A phenylalanine on a surface helix, one turn away from a glycine, marked the site on bacterial aspartate kinase where an 87-residue minibinder was modelled. No experiment backs any of what follows, as both the structures and the outcomes are computational predictions.

Target sequence: MNKIFEDIELRTDLVKVTMKSVPDKPGTASLIFSSLGEAGFNVETIAQTSTTREHCDIAFTVKADEIEKVLAHLKEKLTAIKAADILVDRNVAMISIFGKELAHTPGIAGKVFSILAKRGINIEMISASLTVLSCLVPKDRAEDAVRAIKTEIESI

Starting binder: SSLSDEARVAFLKALARLFVQKYKPGVKDFSVSATQERSGGRVRANITIEIGDKTLKMSIPLSDDFEKMAEELEEEIKKFFEELDSS

The predicted pose of the binder on its target:
Amino acid sequence: MNKIFEDIELRTDLVKVTMKSVPDKPGTASLIFSSLGEAGFNVETIAQTSTTREHCDIAFTVKADEIEKVLAHLKEKLTAIKAADILVDRNVAMISIFGKELAHTPGIAGKVFSILAKRGINIEMISASLTVLSCLVPKDRAEDAVRAIKTEIESI
Amino acid sequence: SSLSDEARVAFLKALARLFVQKYKPGVKDFSVSATQERSGGRVRANITIEIGDKTLKMSIPLSDDFEKMAEELEEEIKKFFEELDSS
Repeated sequence: MNKIFEDIELRTDLVKVTMKSVPDKPGTASLIFSSLGEAGFNVETIAQTSTTREHCDIAFTVKADEIEKVLAHLKEKLTAIKAADILVDRNVAMISIFGKELAHTPGIAGKVFSILAKRGINIEMISASLTVLSCLVPKDRAEDAVRAIKTEIESI
Repeated sequence: SSLSDEARVAFLKALARLFVQKYKPGVKDFSVSATQERSGGRVRANITIEIGDKTLKMSIPLSDDFEKMAEELEEEIKKFFEELDSS
């Protein structure tokens, strides 16, 4: 095993929540995130995509067994955000790749994503830190995704 | 090849945050934003990084070569911090 990464973790107990067309201004995501955290919900990842100059979509993941409480919270406490819609996607799994040298290995994130793209595996909600690379894939493709990454990274 | 341009932009945005922290460890107050721009049938990611009063803007061609996109992004960010250190 190459020392580039130490472990690959798969989480299948998550759902993706997308708040559509919320105000695209500083602090909107922070407001949503802090409100959910104060209510005791663990938000695993956050992504924001601008849709217009004034609006964006904000997506995040929460534990599947908390989704009903999360939706109630958003409808009660965050009505001022005025999302056009709140979508729930249950067909997601989070792949997390851990490695002490991820930031120092040129192109490793690019290689991981090329591997998944070649197999037609959709990728979203990408996050990268010095030691962790993570993303969401369709739940029904998750085992294929992990196997492909392990196989092709080890051949380097 | 099967990924959307939105996914490619998200990839570059995530890596921009990583590279800022790599070249300026411990930095806390910065932001990264990214948009798409189509020019002559090609799509580019326009990435803006704001750190205090400093702004880095760059444009990365979107492609299926994720390794090349990552290398290009890293070089621009590395260059930016090298120029700040030399002034």

At the start, binder F11 (first helix) and F66 (second helix) lay against that pair, target F113 and G110. Binder E67 formed a salt bridge with target K111, while the first helix also reached the flanking target loops around A103 and I126 to L130.

Judged against the starting design, the S2H/A10W/A14Y/L18S mutant had a looser predicted hold on the target. Originally, binder S2 hydrogen-bonded to the backbone of target A117, binder A10 and A14 lay by target I126, and binder L18 covered target A128, S129 and L130. The mutant could not be placed reliably. Crowding by the new rings or loss of the leucine's nonpolar surface may have been responsible.

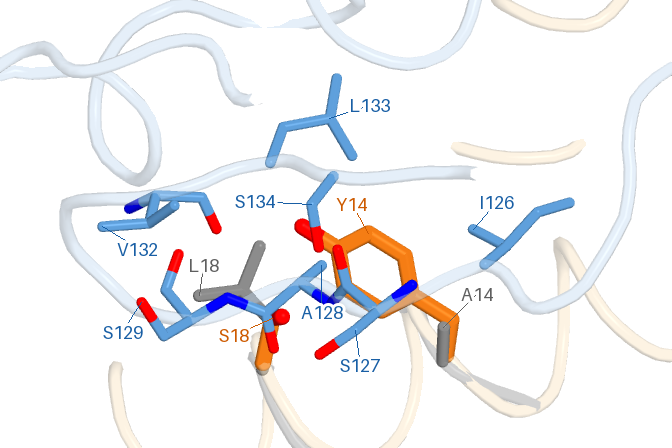
Binder A14Y and L18S, overlaid on the earlier pose near target I126 to S129, with old side chains gray, new ones orange and target residues blue. Throughout, dashed lines are the polar contacts of just the one model drawn; the description keeps to bonds found in a majority of the models.

Introduced into the starting design, K22Y produced a loss in predicted binding. The lysine, on the binder's first helix, had rested against target A103 and hydrogen-bonded to its backbone. Losing that bond may have mattered, but no dependable pose showed what the tyrosine did instead.

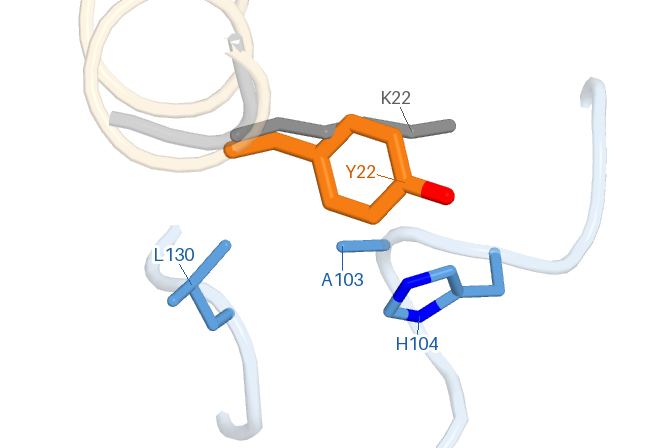
Binder K22Y, overlaid on the earlier pose beside target A103, H104 and L130.

L3Q/F66R, a replacement in each binder helix, weakened modelled binding. Binder L3 had touched target A117, N122 and I123, and binder F66 had covered target G110 and F113. The mutant's position was uncertain, though polar and charged side chains were plausibly a poor match for this largely nonpolar surface.

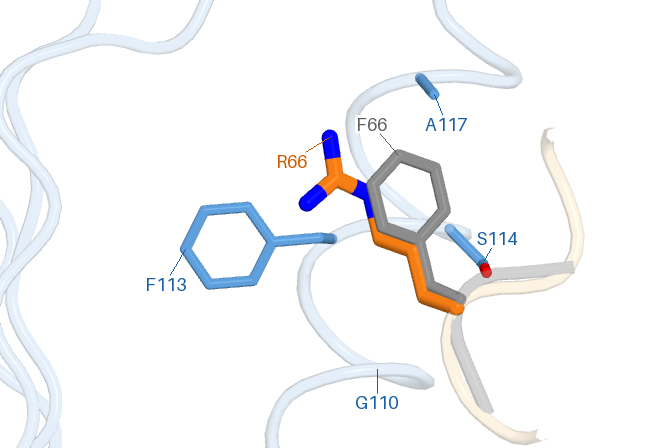
Binder F66R, overlaid on the earlier pose near target G110, F113, S114 and A117.

Within the binder, L3A/L18M/K22Y/E74Y greatly increased predicted affinity. Binder A3 gave up the leucine's contacts, while M18 kept target A128 and S129 and traded target L130 for A103. Binder Y22 lost the lysine's hydrogen bond but lay against target A103 and H104. On the second helix, Y74 reached target H104 and P106, where the glutamate had made no lasting contact. Binder F19 also gained target A103 and P106.

The likely benefit was a fuller nonpolar enclosure of the target loop from A103 to P106. No single replacement could be credited, and K22Y had been unfavorable alone, so its value apparently depended on its neighbors. All four were carried forward in the current lead.

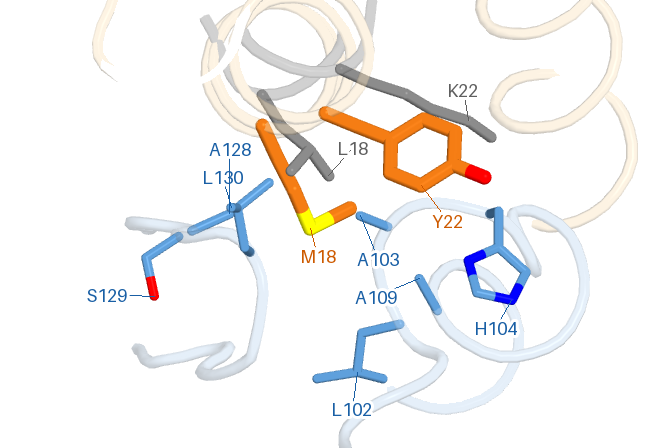
Binder L18M and K22Y among target A103, H104 and A128 to L130.

The prediction for F19Y was stronger binding. This first-helix ring stayed against target A103 but left P106, and binder A70 shifted from target P106 to G107. In later models, Y19 hydrogen-bonded to the backbone of target G107, suggesting a use for the added hydroxyl, although that bond was not evident at this step. The replacement was kept.

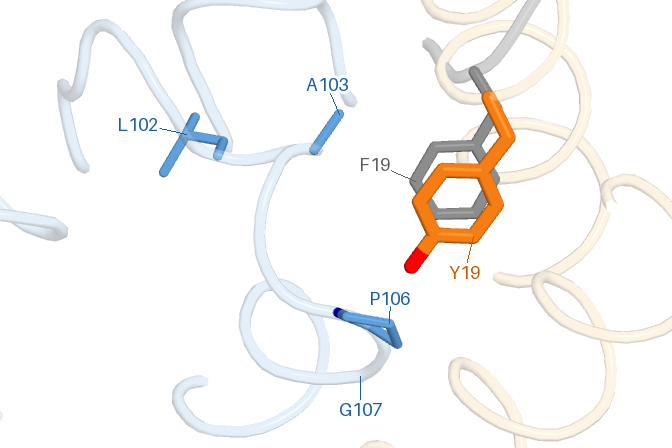
Binder F19Y beside target L102, A103, P106 and G107.

What M18V/D64M did to computed binding was weaken it sharply. In the current lead, M18 spanned target A103, S129 and L130, whereas the shorter, branched valine reached only A128 to L130. Binder D64, in a loop, had rested on target A117, and methionine merely grazed target S114 and A117. Losing the bridge between the target loops was a possible cause, but the two replacements were not separated.

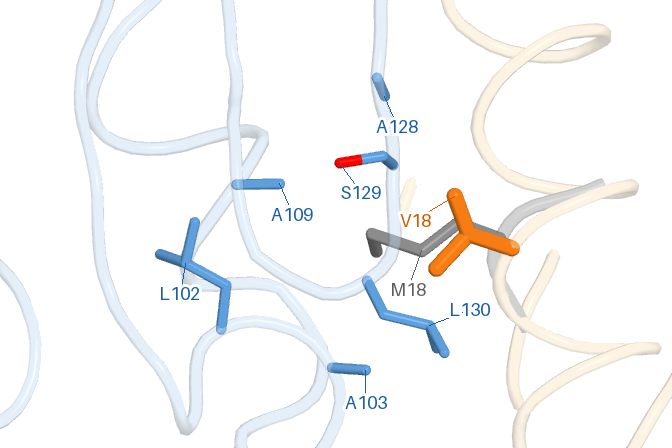
Binder M18V between target A103 and A128 to L130.

Compared with the current lead, S4E/Q21E was predicted to grip the target more firmly. Both positions were on the binder's first helix. Position 4 made no persistent contact before or after, and E21 leaned on target L130 just as the glutamine had. The contacts did not explain the gain. Both glutamates were carried forward.

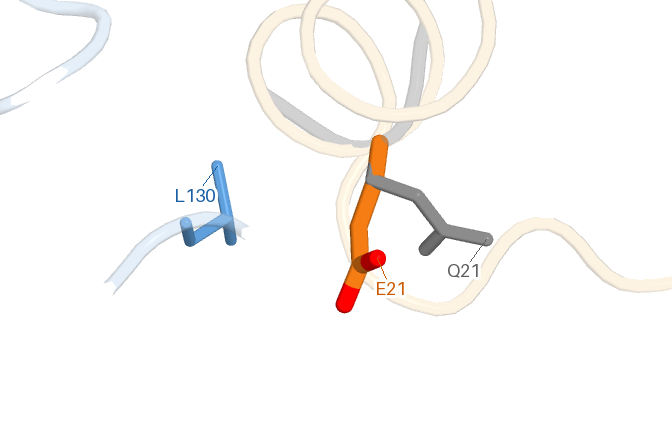
Binder Q21E next to target L130.

Introduced into the current lead, F66M produced a large loss in predicted binding. The binder's phenylalanine had nestled among target G110, F113, S114, A117 and I123, with a backbone hydrogen bond to S114. Methionine retained only target F113, and binder Y19 lost its hold on target A103 and G107. A flexible chain probably could not replace a broad ring over the shallow space left by the target's glycine.

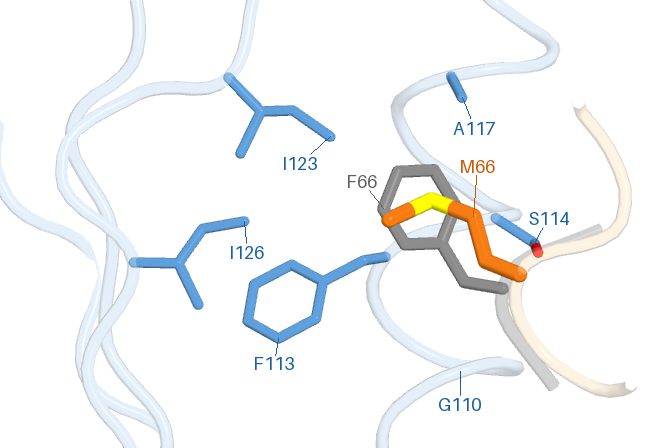
Binder F66M among target G110, F113, S114, A117 and I123.

A7F/F11M/L15Y/F66L, spread over both binder helices, severely weakened modelled binding. Binder A7 had only brushed target I123 and I126, as had binder L15 at target A109 and A128. Binder F11 had covered target G110, F113 and I126, sharing a patch with binder F66. No trustworthy pose emerged. Rings added at the margins seemingly could not make up for those removed from the center.

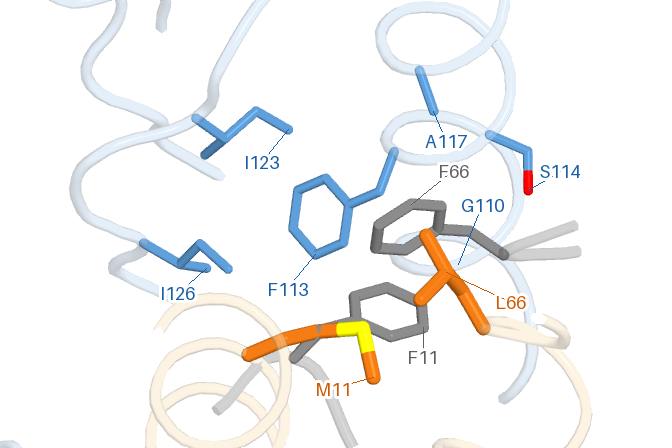
Binder F66L and F11M near target G110, F113, I123 and I126.

The binder's F66S replacement greatly decreased its expected affinity. Serine still touched target G110, F113 and S114, but lost A117, I123 and the backbone hydrogen bond. Binder A7 and R8 gained contact with target F113 without rescuing the result. As with methionine, the missing ring was the likely cause.

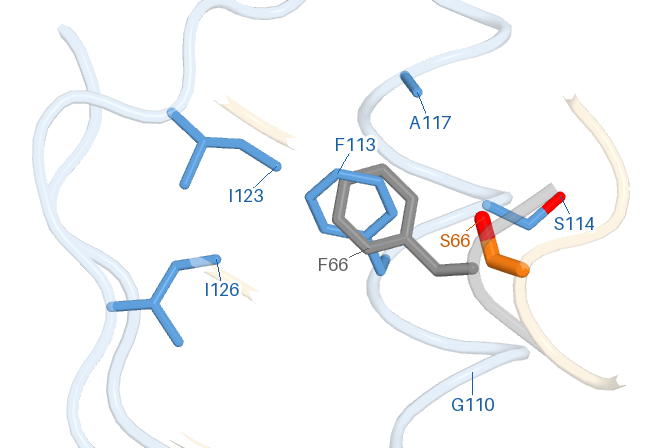
Binder F66S facing target G110, F113, S114, A117 and I123.

The expectation for D64H/F66L was much weaker binding. It altered both the binder loop residue resting on target A117 and the nearby ring on target F113, and the complex could not be modelled with confidence. Leucine's share of the loss was unknown, but the result fitted the other replacements of binder F66.

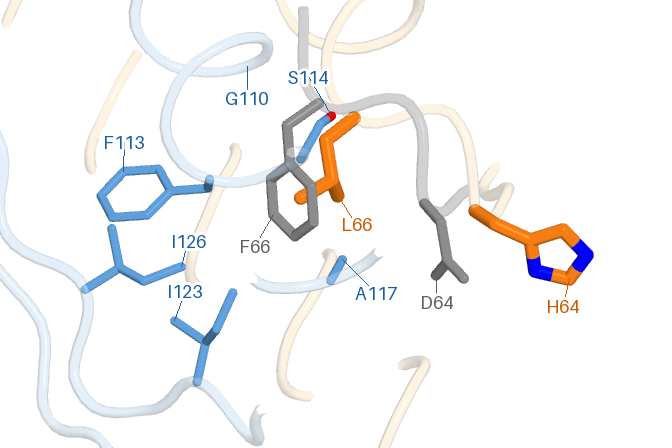
Binder F66L and D64H near target F113, S114 and A117.

The computed effect of Y19R was to weaken binding substantially. The binder's tyrosine had lain against target A103 and hydrogen-bonded to the backbone of target G107. Arginine bonded to the A103 backbone instead, giving up both original interactions. A hydrogen bond alone was apparently no substitute for a ring carrying a suitably placed donor.

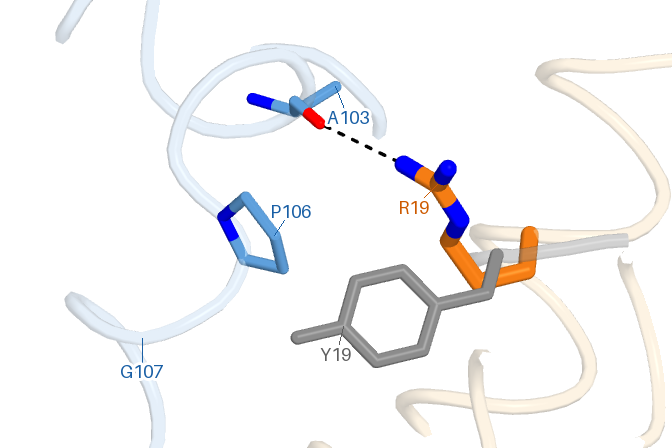
Binder Y19R beside target A103, P106 and G107.

Set against the current lead, Y22E/D85K had a far looser predicted hold. Binder Y22 had covered target A103, H104 and L130, whereas glutamate kept A103 and hydrogen-bonded to H104 but lost L130. Binder Y19 also lost its bond to target G107. Position 85, on the binder's second helix, made no stable contact in either form, so the missing tyrosine was the likelier cause.

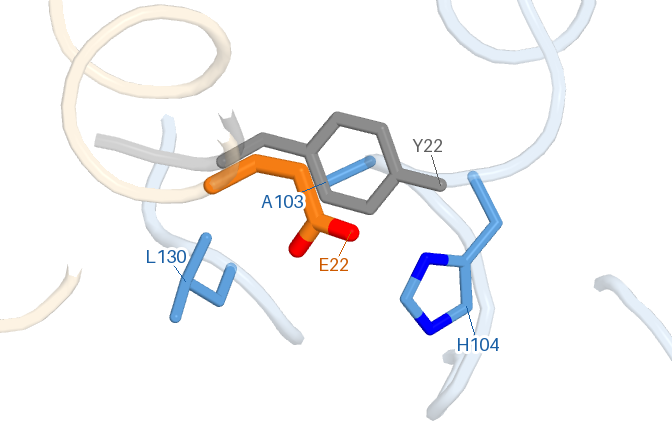
Binder Y22E near target A103, H104 and L130.

Placed in the current lead, E6D/A14E/E67K/Y74H brought a steep loss in predicted binding. Binder E6 had skimmed target T49, binder A14 had met target S127, and binder Y74 had rested on target P106. Binder E67 had contacted target G107 and K111, with a backbone hydrogen bond to target S114. Repulsion between the new lysine and target K111 was plausible, but without a reliable pose or separate mutants it remained conjecture.

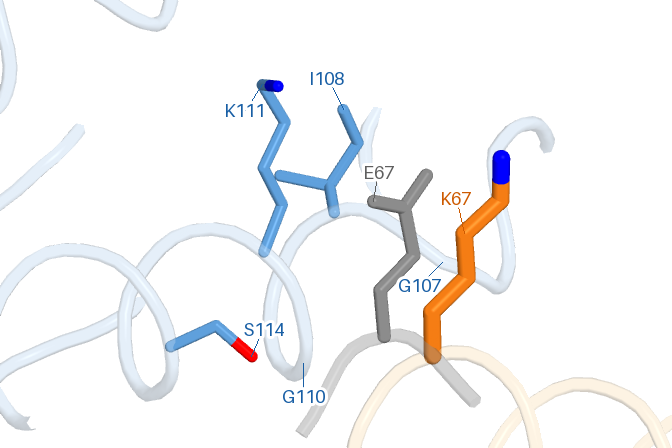
Binder E67K near target G107, K111 and S114.

Y22M, in the binder's first helix, markedly weakened modelled binding. Methionine kept target A103 and H104 but lost L130, and the bond from binder Y19 to target G107 disappeared again. Since glutamate had shown the same losses, the tyrosine probably served in this background to span the two target loops and steady its neighbor.

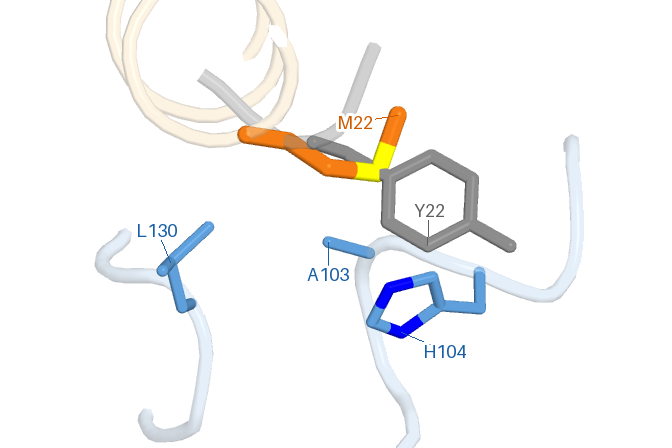
Binder Y22M beside target A103, H104 and L130.

The best design overall carried L3A/S4E/L18M/F19Y/Q21E/K22Y/E74Y. It was predicted to bind far better than the start, with a confidently modelled interface.

Final binder: SSAEDEARVAFLKALARMYVEYYKPGVKDFSVSATQERSGGRVRANITIEIGDKTLKMSIPLSDDFEKMAEELYEEIKKFFEELDSS

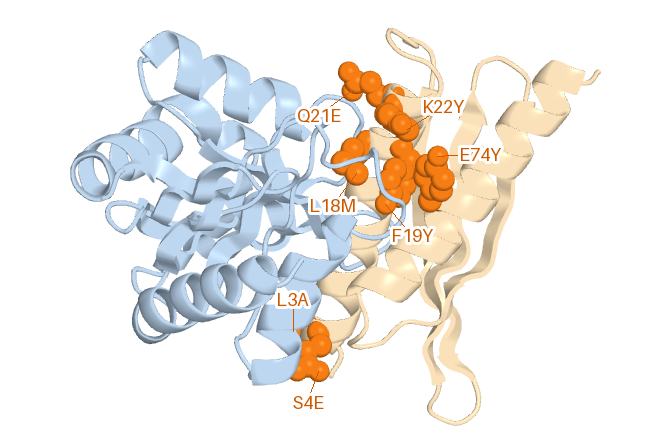
The final complex, with the target pale blue, the binder pale orange and side chains that differ from the start as orange spheres.

The predictions favored a binder that laid aromatic rings over target G110 and F113 and also enclosed the neighboring loops. Phenylalanine at binder position 66 was the clearest preference, with F11 alongside it, though F11 was never varied alone. At the loops, they favored binder Y19, offering a ring to target A103 and a hydrogen bond to G107, and binder Y22, spanning target A103, H104 and L130. The latter was favored only in designs that also had a long nonpolar M18 and an aromatic Y74 on target P106. Glutamates at binder positions 4 and 21 helped as a pair for unclear reasons.

The predictions argued against nonaromatic side chains at binder positions 66 and 19, and at 22 once the loop contacts were in place. On the weaker evidence of combined replacements, they also discouraged short side chains at position 18, bulky or charged ones at 14, and a positive charge at 67 facing target K111.